Our target was the bacterial protein YjbR, with this sequence: MAVDSGEFFRTLGTLPGVERAEGGHYSSFGVRGKRFGYYWPQTQTVGLKQTLSEQLALVAERPEVFEEQFTAGGFGWVVVRLAGVEADELAELVYEAWRLSAPEDLVAETPDPARKPRRSSAKRR

The starting design was a minibinder of 65 residues: SVLNLDAFTDDDIDILIEAATSGDIEKAKKALNLIERKIRENPDQKKPLEVVYEAFYRIYKRLQQ

Co-folded model of the target and the binder:
């Protein structure tokens, strides 16, 4: 069995300003008062803030891994089944969720260590 | 990038998350009441708030069955 939650928490540990709170059956994570993520140990899933377009893309590409949770505040929240993602992919999703909520001063002081070329014009894969 | 049009506080988001994940019809009703209040308080955000309302209304209807 892959180590699912450990990778999620390891990624959170690399991001500045993350604030954890406990709910009934979940943990929530925010930065400077803005929540960007949730973790449900019972189902081994996380909920992550994403852009609306990224929510649609993730769910369309792999609906067995990514589920639309809801839209709020101009964002698309995605439930991620931890068993269905690789560690690098999870780290990118967590970073993006945090970046969408973090103030610019924190983003600027945080290197983007997992910056990867997107599937775009000139780059071959 | 997405503009931040967030009418919901962090406590409000917790209410929505619990409604979406708990299987508890009373939490679903709480979320619907919250969203209705946000629509009344933020008429300039009515369309995006109605999208959120409809998503939680589907959850509520499933829990009634």
């Amino acid at each position: 069995m892959a180590v699912d939650s450990g990778e999620f928490f390891r990624t959170l540990g690399t991001l500045p300003g993350v604030e954890r709170a406990e709910g009934g059956h979940y943990s929530s994570f925010g930065v400077r008062g803005k929540r960007f993520g949730y973790y449900w140990p019972q189902t081994q899933t996380v909920g992550l803030k994403q852009t609306l377009s990224e929510q649609l893309a993730l769910v369309a590409e792999r609906p067995e891994v990514f589920e639309e949770q809801f839209t709020a505040g101009g964002f698309g929240w995605v439930v991620v089944r931890l068993a269905g993602v690789e560690a690098d992919e999870l780290a990118e999703l967590v970073y993006e969720a945090w970046r969408l909520s973090a103030p610019e001063d924190l983003v600027a002081e945080t290197p983007d260590p997992a910056r990867k070329p997107r599937r775009s014009s000139a780059k071959r894969r | 990038s997405v503009l931040n049009l967030d009418a919901f506080t962090d406590d409000d988001i917790d209410i929505l998350i619990e409604a979406a994940t708990s299987g508890d019809i009373e939490k679903a009703k709480k979320a619907l009441n919250l969203i209705e209040r946000k629509i009344r308080e933020n008429p300039d955000q009515k369309k995006p708030l109605e999208v959120v309302y409809e998503a939680f209304y589907r959850i509520y209807k499933r829990l009634q069955q």

The site lay mostly on the target's strands and adjoining loops. It offered the aromatic side chains Y26, Y38, W40 and F70, the positive charges of K34 and R35, a stretch of strand from E68 to A72, and glycine-rich segments around G24 and G73.

Nothing here was measured, and every structure and outcome came from computational prediction. Each trial mutated the best binder so far, the incumbent, and was compared with it. We began with the starting design in that role, although it had no reliably predicted position on the target.

## Trial 1: position 21

The first entry was T21->S, and relative to the incumbent, predicted binding persisted about unchanged. This mutation in the binder's first helix removed a methyl group and kept the hydroxyl. Neither version settled on the target, so there were no contacts to compare, and the starting design stayed.

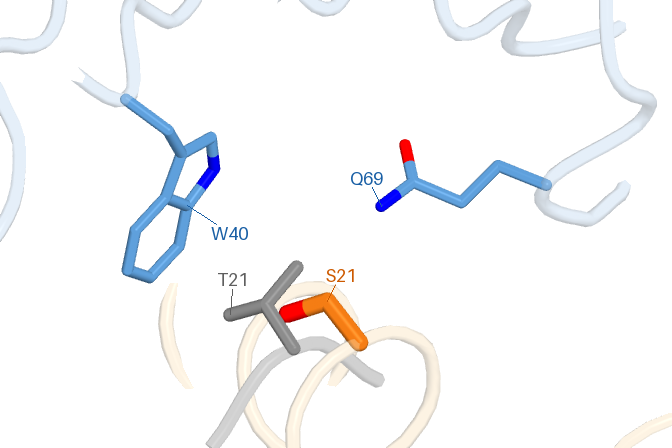
T21->S is shown with the old side chain in gray, the new one in orange, and target residues W40 and Q69 in blue. Only one of the repeated predictions is pictured each time, with dashes for its possible hydrogen bonds; some don't hold up in repeat predictions, and the text doesn't count them.

## Trial 2: positions 13 and 17

Carrying I13->H + I17->A, the binder was predicted to bind the target less readily. The first helix lost two branched hydrophobic side chains, one to a polar ring and one to a methyl group. That may have removed useful greasy surface, but the placement remained uncertain and neither mutation was tested alone.

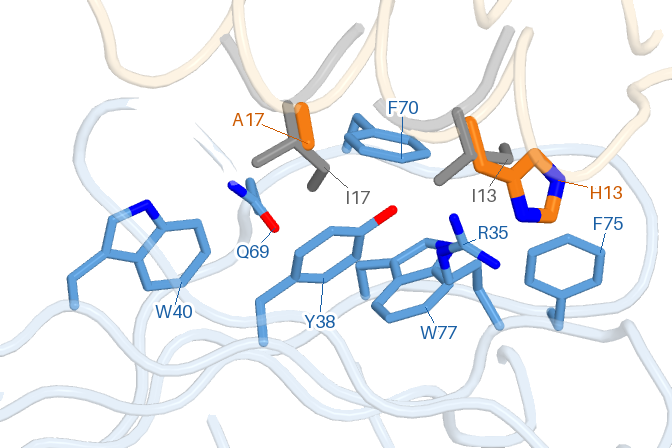
I13->H + I17->A is shown with target residues including Y38, W40, Q69 and F70.

## Trial 3: position 10

Introducing D10->H gave us a decline in predicted binding. Histidine replaced a small negative side chain near the start of the first helix with a larger, mostly neutral one. Without a dependable model of either complex, we could not trace the decline to a contact.

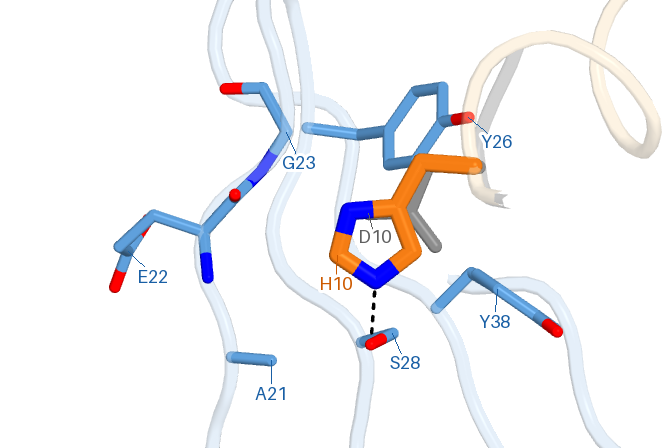
D10->H is shown in an overlay with target residues including E22, Y26 and Y38.

## Trial 4: position 6

The mutant D6->Y was classified by the prediction as affinity-reducing. It put a large aromatic ring in place of a carboxylate in the loop leading into the binder's first helix. The binder still found no definite position, leaving the cause open.

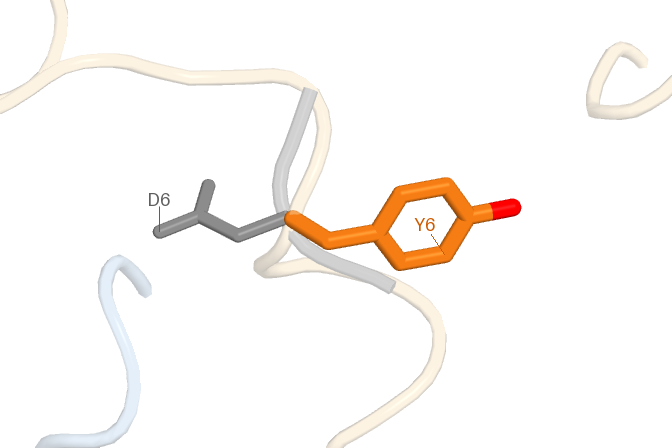
D6->Y is shown in an overlay, with no target residue near enough to draw.

## Trial 5: position 16

Owing to L16->S, the modelled complex weakened. Serine is smaller and more polar than leucine and less inclined to form a helix, so the binder's first helix may have suffered. There was no trustworthy interface to check that against.

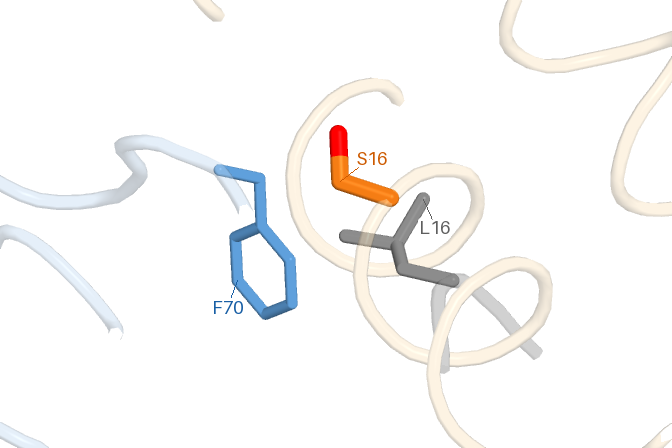
L16->S is shown with target residue F70.

## Trial 6: position 5

L5->R was likely about neutral for binding, according to the prediction. Exchanging a hydrophobic loop residue for a long, positive one is a big chemical change, but neither binder docked convincingly, so the tie told us little about this position. We kept the incumbent.

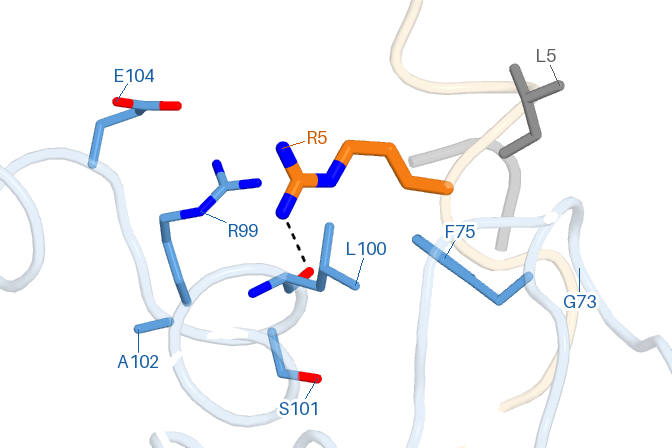
L5->R is shown in an overlay with target residues including G73, F75, R99 and E104.

## Trial 7: position 56

The next entry was F56->L, and predicted binding deteriorated. This residue sat in the binder's third helix, where leucine kept the hydrophobic character but gave up the ring. Looser packing within the binder was one possible reason, with no reliable target contacts to suggest another.

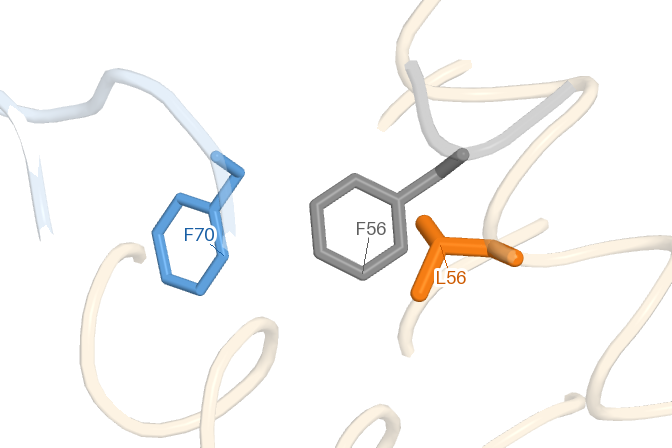
F56->L is shown with target residue F70.

## Trial 8: position 16

With L16->A, the binder was expected to bind the target less readily, and its placement was again unresolved. Alanine suits a helix well, so helix preference alone could not account for both this result and that of serine. Their shared loss of leucine's hydrophobic bulk seemed the likelier reason.

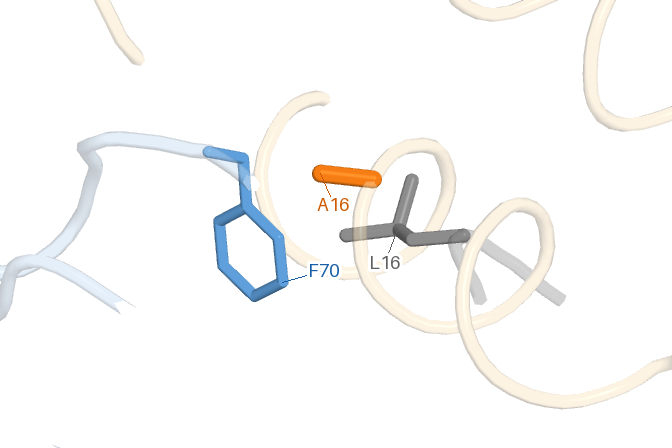
L16->A is shown with target residue F70.

## Trial 9: position 4

When we introduced N4->Q, what we got was a drop in computed binding. The mutation kept the amide in the binder's opening loop and lengthened its reach by one carbon. No settled contacts were available to explain the difference.

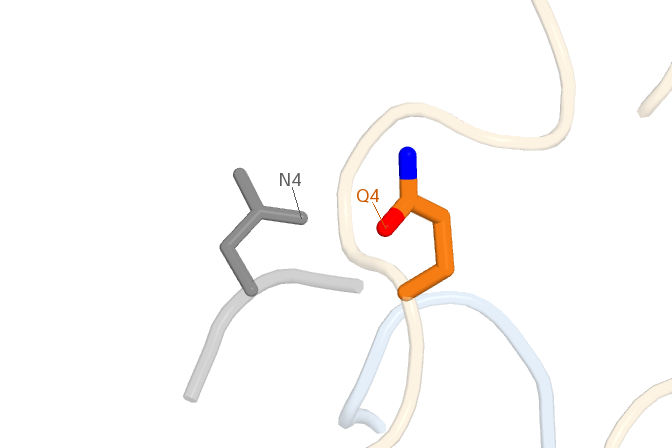
N4->Q is shown in an overlay, with no target residue close enough to appear.

## Trial 10: position 10

The mutant D10->A came out as roughly affinity-neutral in the prediction, with its position on the target still undefined. Alanine removed the negative charge just as histidine had, so charge loss alone was unlikely to explain trial 3. The starting design remained the incumbent.

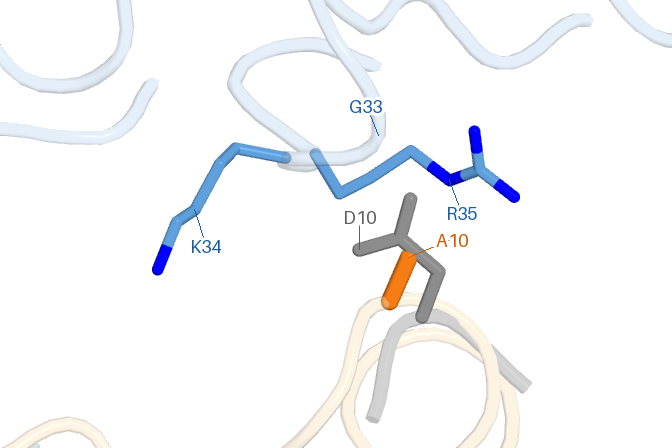
D10->A is shown with target residues G33, K34 and R35.

## Trial 11: position 17

Owing to I17->Y, the modelled complex strengthened greatly. Where the isoleucine version had no clear placement, this binder docked with Y17, on its first helix, resting against the target's Y26, Y38, W40 and Q69. The tyrosine also made a hydrogen bond to Q69.

A broad ring with a polar tip plausibly suited an aromatic patch with an amide beside it. This variant became the incumbent, and we now had an interface to reason from.

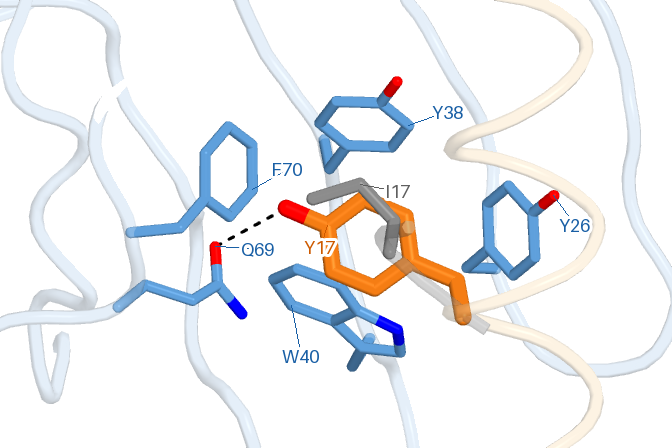
I17->Y is shown with target residues Y26, Y38, W40, Q69 and F70.

## Trial 12: position 14

D14->W was predicted to be highly detrimental to binding. In the incumbent, D14 on the first helix formed a salt bridge with the target's R35 and a hydrogen bond with its Y26. With tryptophan, the binder lost its defined placement altogether. Aromatic neighbors evidently did not guarantee a home for another ring, and this spot seemed to call for a compact negative group.

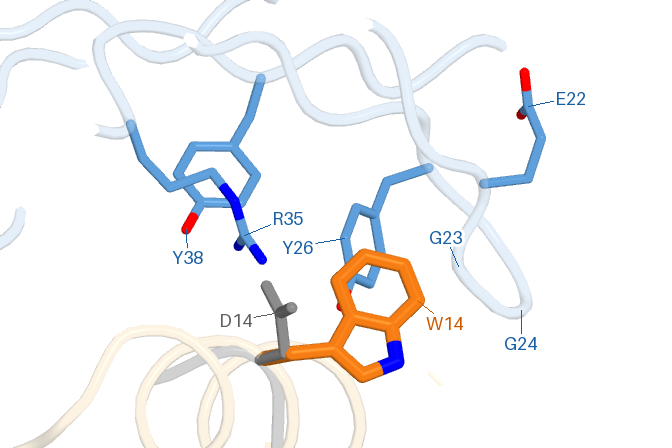
D14->W is shown in an overlay with target residues including Y26, R35 and Y38.

## Trial 13: position 4

We entered N4->Q again, now on the Y17 background, and predicted binding deteriorated sharply. The binder's N4 had only grazed the target's T71, yet the glutamine version could no longer be placed with confidence. So light a contact did not explain so large an effect. Asparagine may have helped shape the loop, which would fit glutamine faring worse on both backgrounds.

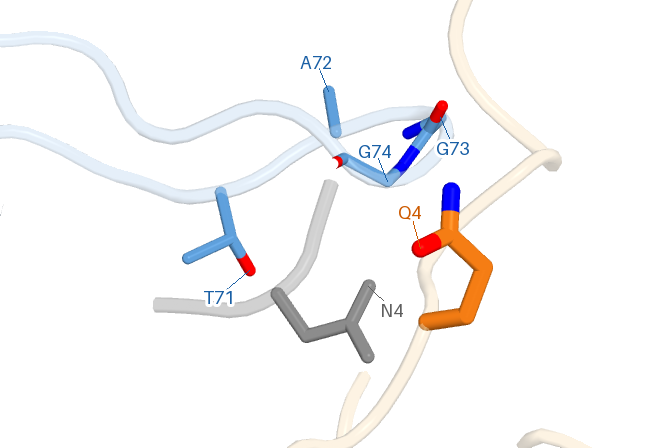
N4->Q is shown in an overlay with target residues T71, A72, G73 and G74.

## Trial 14: positions 12 and 17

Bearing D12->E + Y17->I, the binder was predicted to bind the target more readily, and it became the incumbent. The restored I17 lay against the target's Y26 and Y38, giving up tyrosine's contacts with W40 and Q69. Position 12, also in the first helix, made no lasting contact with the target as either aspartate or glutamate.

The contacts therefore did not explain the gain. But notice that this binder differed from the starting design only by D12->E, so that mutation was enough to give a defined complex without the tyrosine. Glutamate favors helices more than aspartate does, and it may have steadied the helix that faced the target.

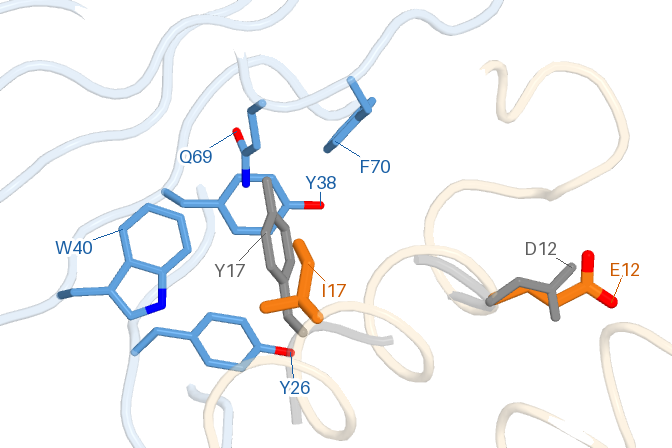
D12->E + Y17->I is shown with target residues Y26, Y38, W40, Q69 and F70.

## Trial 15: positions 3 and 18

Introducing L3->V + E18->Y brought a decline in predicted binding. In the binder's loop, V3 kept the backbone hydrogen bond that L3 had made with the target's T71, and the neighboring N4 gained a hydrogen bond to T71 as well.

On the first helix, E18 had touched the target's Y26 and hydrogen-bonded to the backbone of G24. Y18 leaned against the target's G23, H25 and Y26 but lacked that bond. Its loss may have outweighed the added packing, although we could not separate the two mutations.

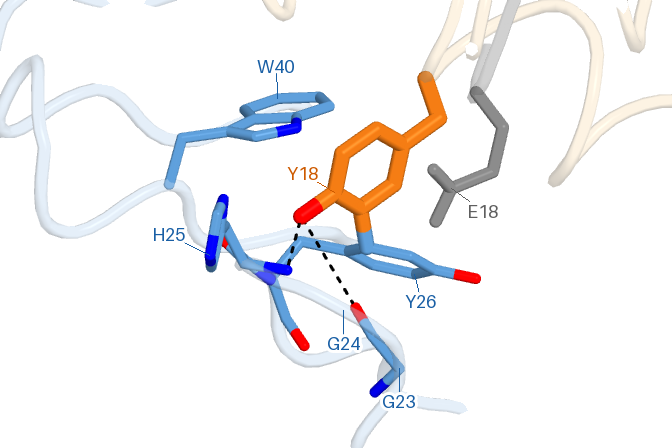
E18->Y is shown with target residues G23, G24, H25, Y26 and W40.

## Trial 16: positions 5 and 11

The double mutant L5->Y + D11->E was classified as strongly affinity-reducing in the prediction. The binder's L5 had nestled against the target's F70 while its backbone paired with T71, and D11 on the first helix had formed a salt bridge with the target's R35. The variant had no dependable placement. Tyrosine might have crowded the loop, or the longer glutamate might have misplaced its charge, and either or both could have been responsible.

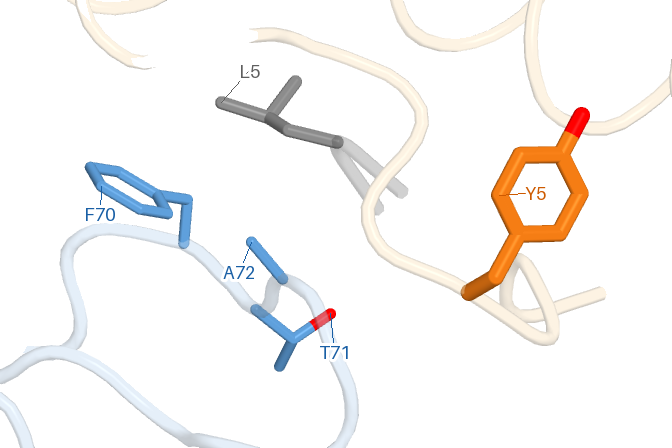
L5->Y is shown in an overlay with target residues F70, T71 and A72.

## Trial 17: position 6

Owing to D6->R, the modelled complex weakened severely and lost its defined arrangement. D6, in the binder's loop, had hydrogen-bonded to the backbone of the target's G73. A short carboxylate can accept a bond from a backbone amide, whereas arginine's side chain is long, positive and a donor. Tyrosine had also fared worse here, consistent with a preference for a small acceptor.

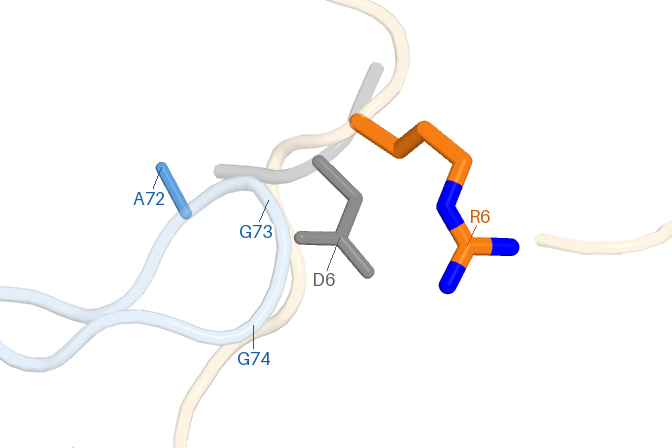
D6->R is shown in an overlay with target residues A72, G73 and G74.

## Trial 18: position 21

T21->S, this time on the E12 background, was predicted to be beneficial for binding, and it took over as the incumbent. T21 had made no persistent contact with the target. S21 sat against the target's Y26 and formed a hydrogen bond with its W40.

Dropping the methyl group may have let the hydroxyl approach the tryptophan ring. The same mutation had made little difference in trial 1, presumably because that binder had no settled interface to refine.

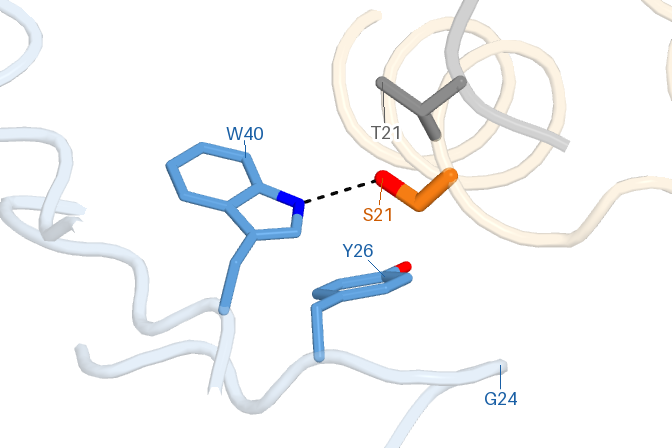
T21->S is shown with target residues G24, Y26 and W40.

## The resulting design

The best design overall came from trial 18. It differed from the start by D12->E + T21->S, and it had a confidently modelled interface and far better predicted binding.

Its sequence was: SVLNLDAFTDDEIDILIEAASSGDIEKAKKALNLIERKIRENPDQKKPLEVVYEAFYRIYKRLQQ

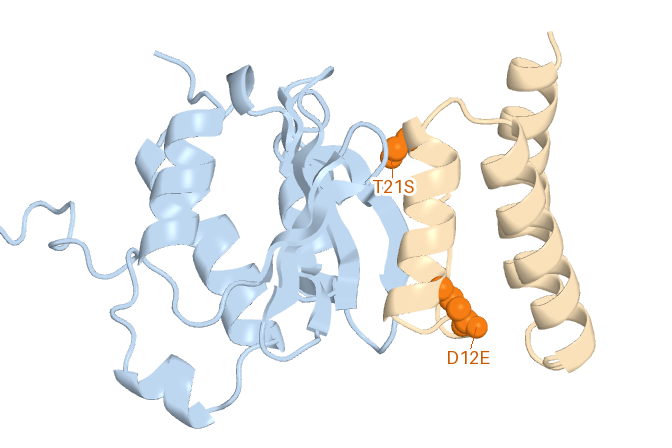
The whole final complex is shown with the target in pale blue, the binder in pale orange, and the side chains changed by D12->E + T21->S as orange spheres.

## What this target wants

The predictions favored a binder that met the target with a loop and one face of a helix. In the loop, the backbones of L3 and L5 hydrogen-bonded to the target's T71, while hydrophobic V2 and L5 joined the helix's I13 around the target's F70. Position 6 suited a short acceptor for the target's G73 backbone.

Along the helix, aspartates at 10, 11 and 14 gathered around the target's R35. D10 bonded to its backbone, D11 and D14 formed salt bridges, and D14 also bonded to the target's Y38. Further along, the target's Y26, Y38 and W40 accommodated a hydrophobic residue at 17, either isoleucine or tyrosine. Glutamate at 18 supplied hydrogen bonds to the target's G24 and Y26, and a small hydroxyl at 21 reached its W40. Away from the contacts, the predictions favored glutamate at 12, leucine at 16 and phenylalanine at 56.

They disfavored bulky replacements for the binder's D6 and D14, histidine at 10, a longer amide at 4, and small residues at 16. Tyrosine at 5 or 18 also warranted caution, though each was tested only alongside another mutation. Overall, the predictions favored compact acidic groups beside the target's arginine and exposed backbone, with hydrophobic side chains laid against its aromatic rings.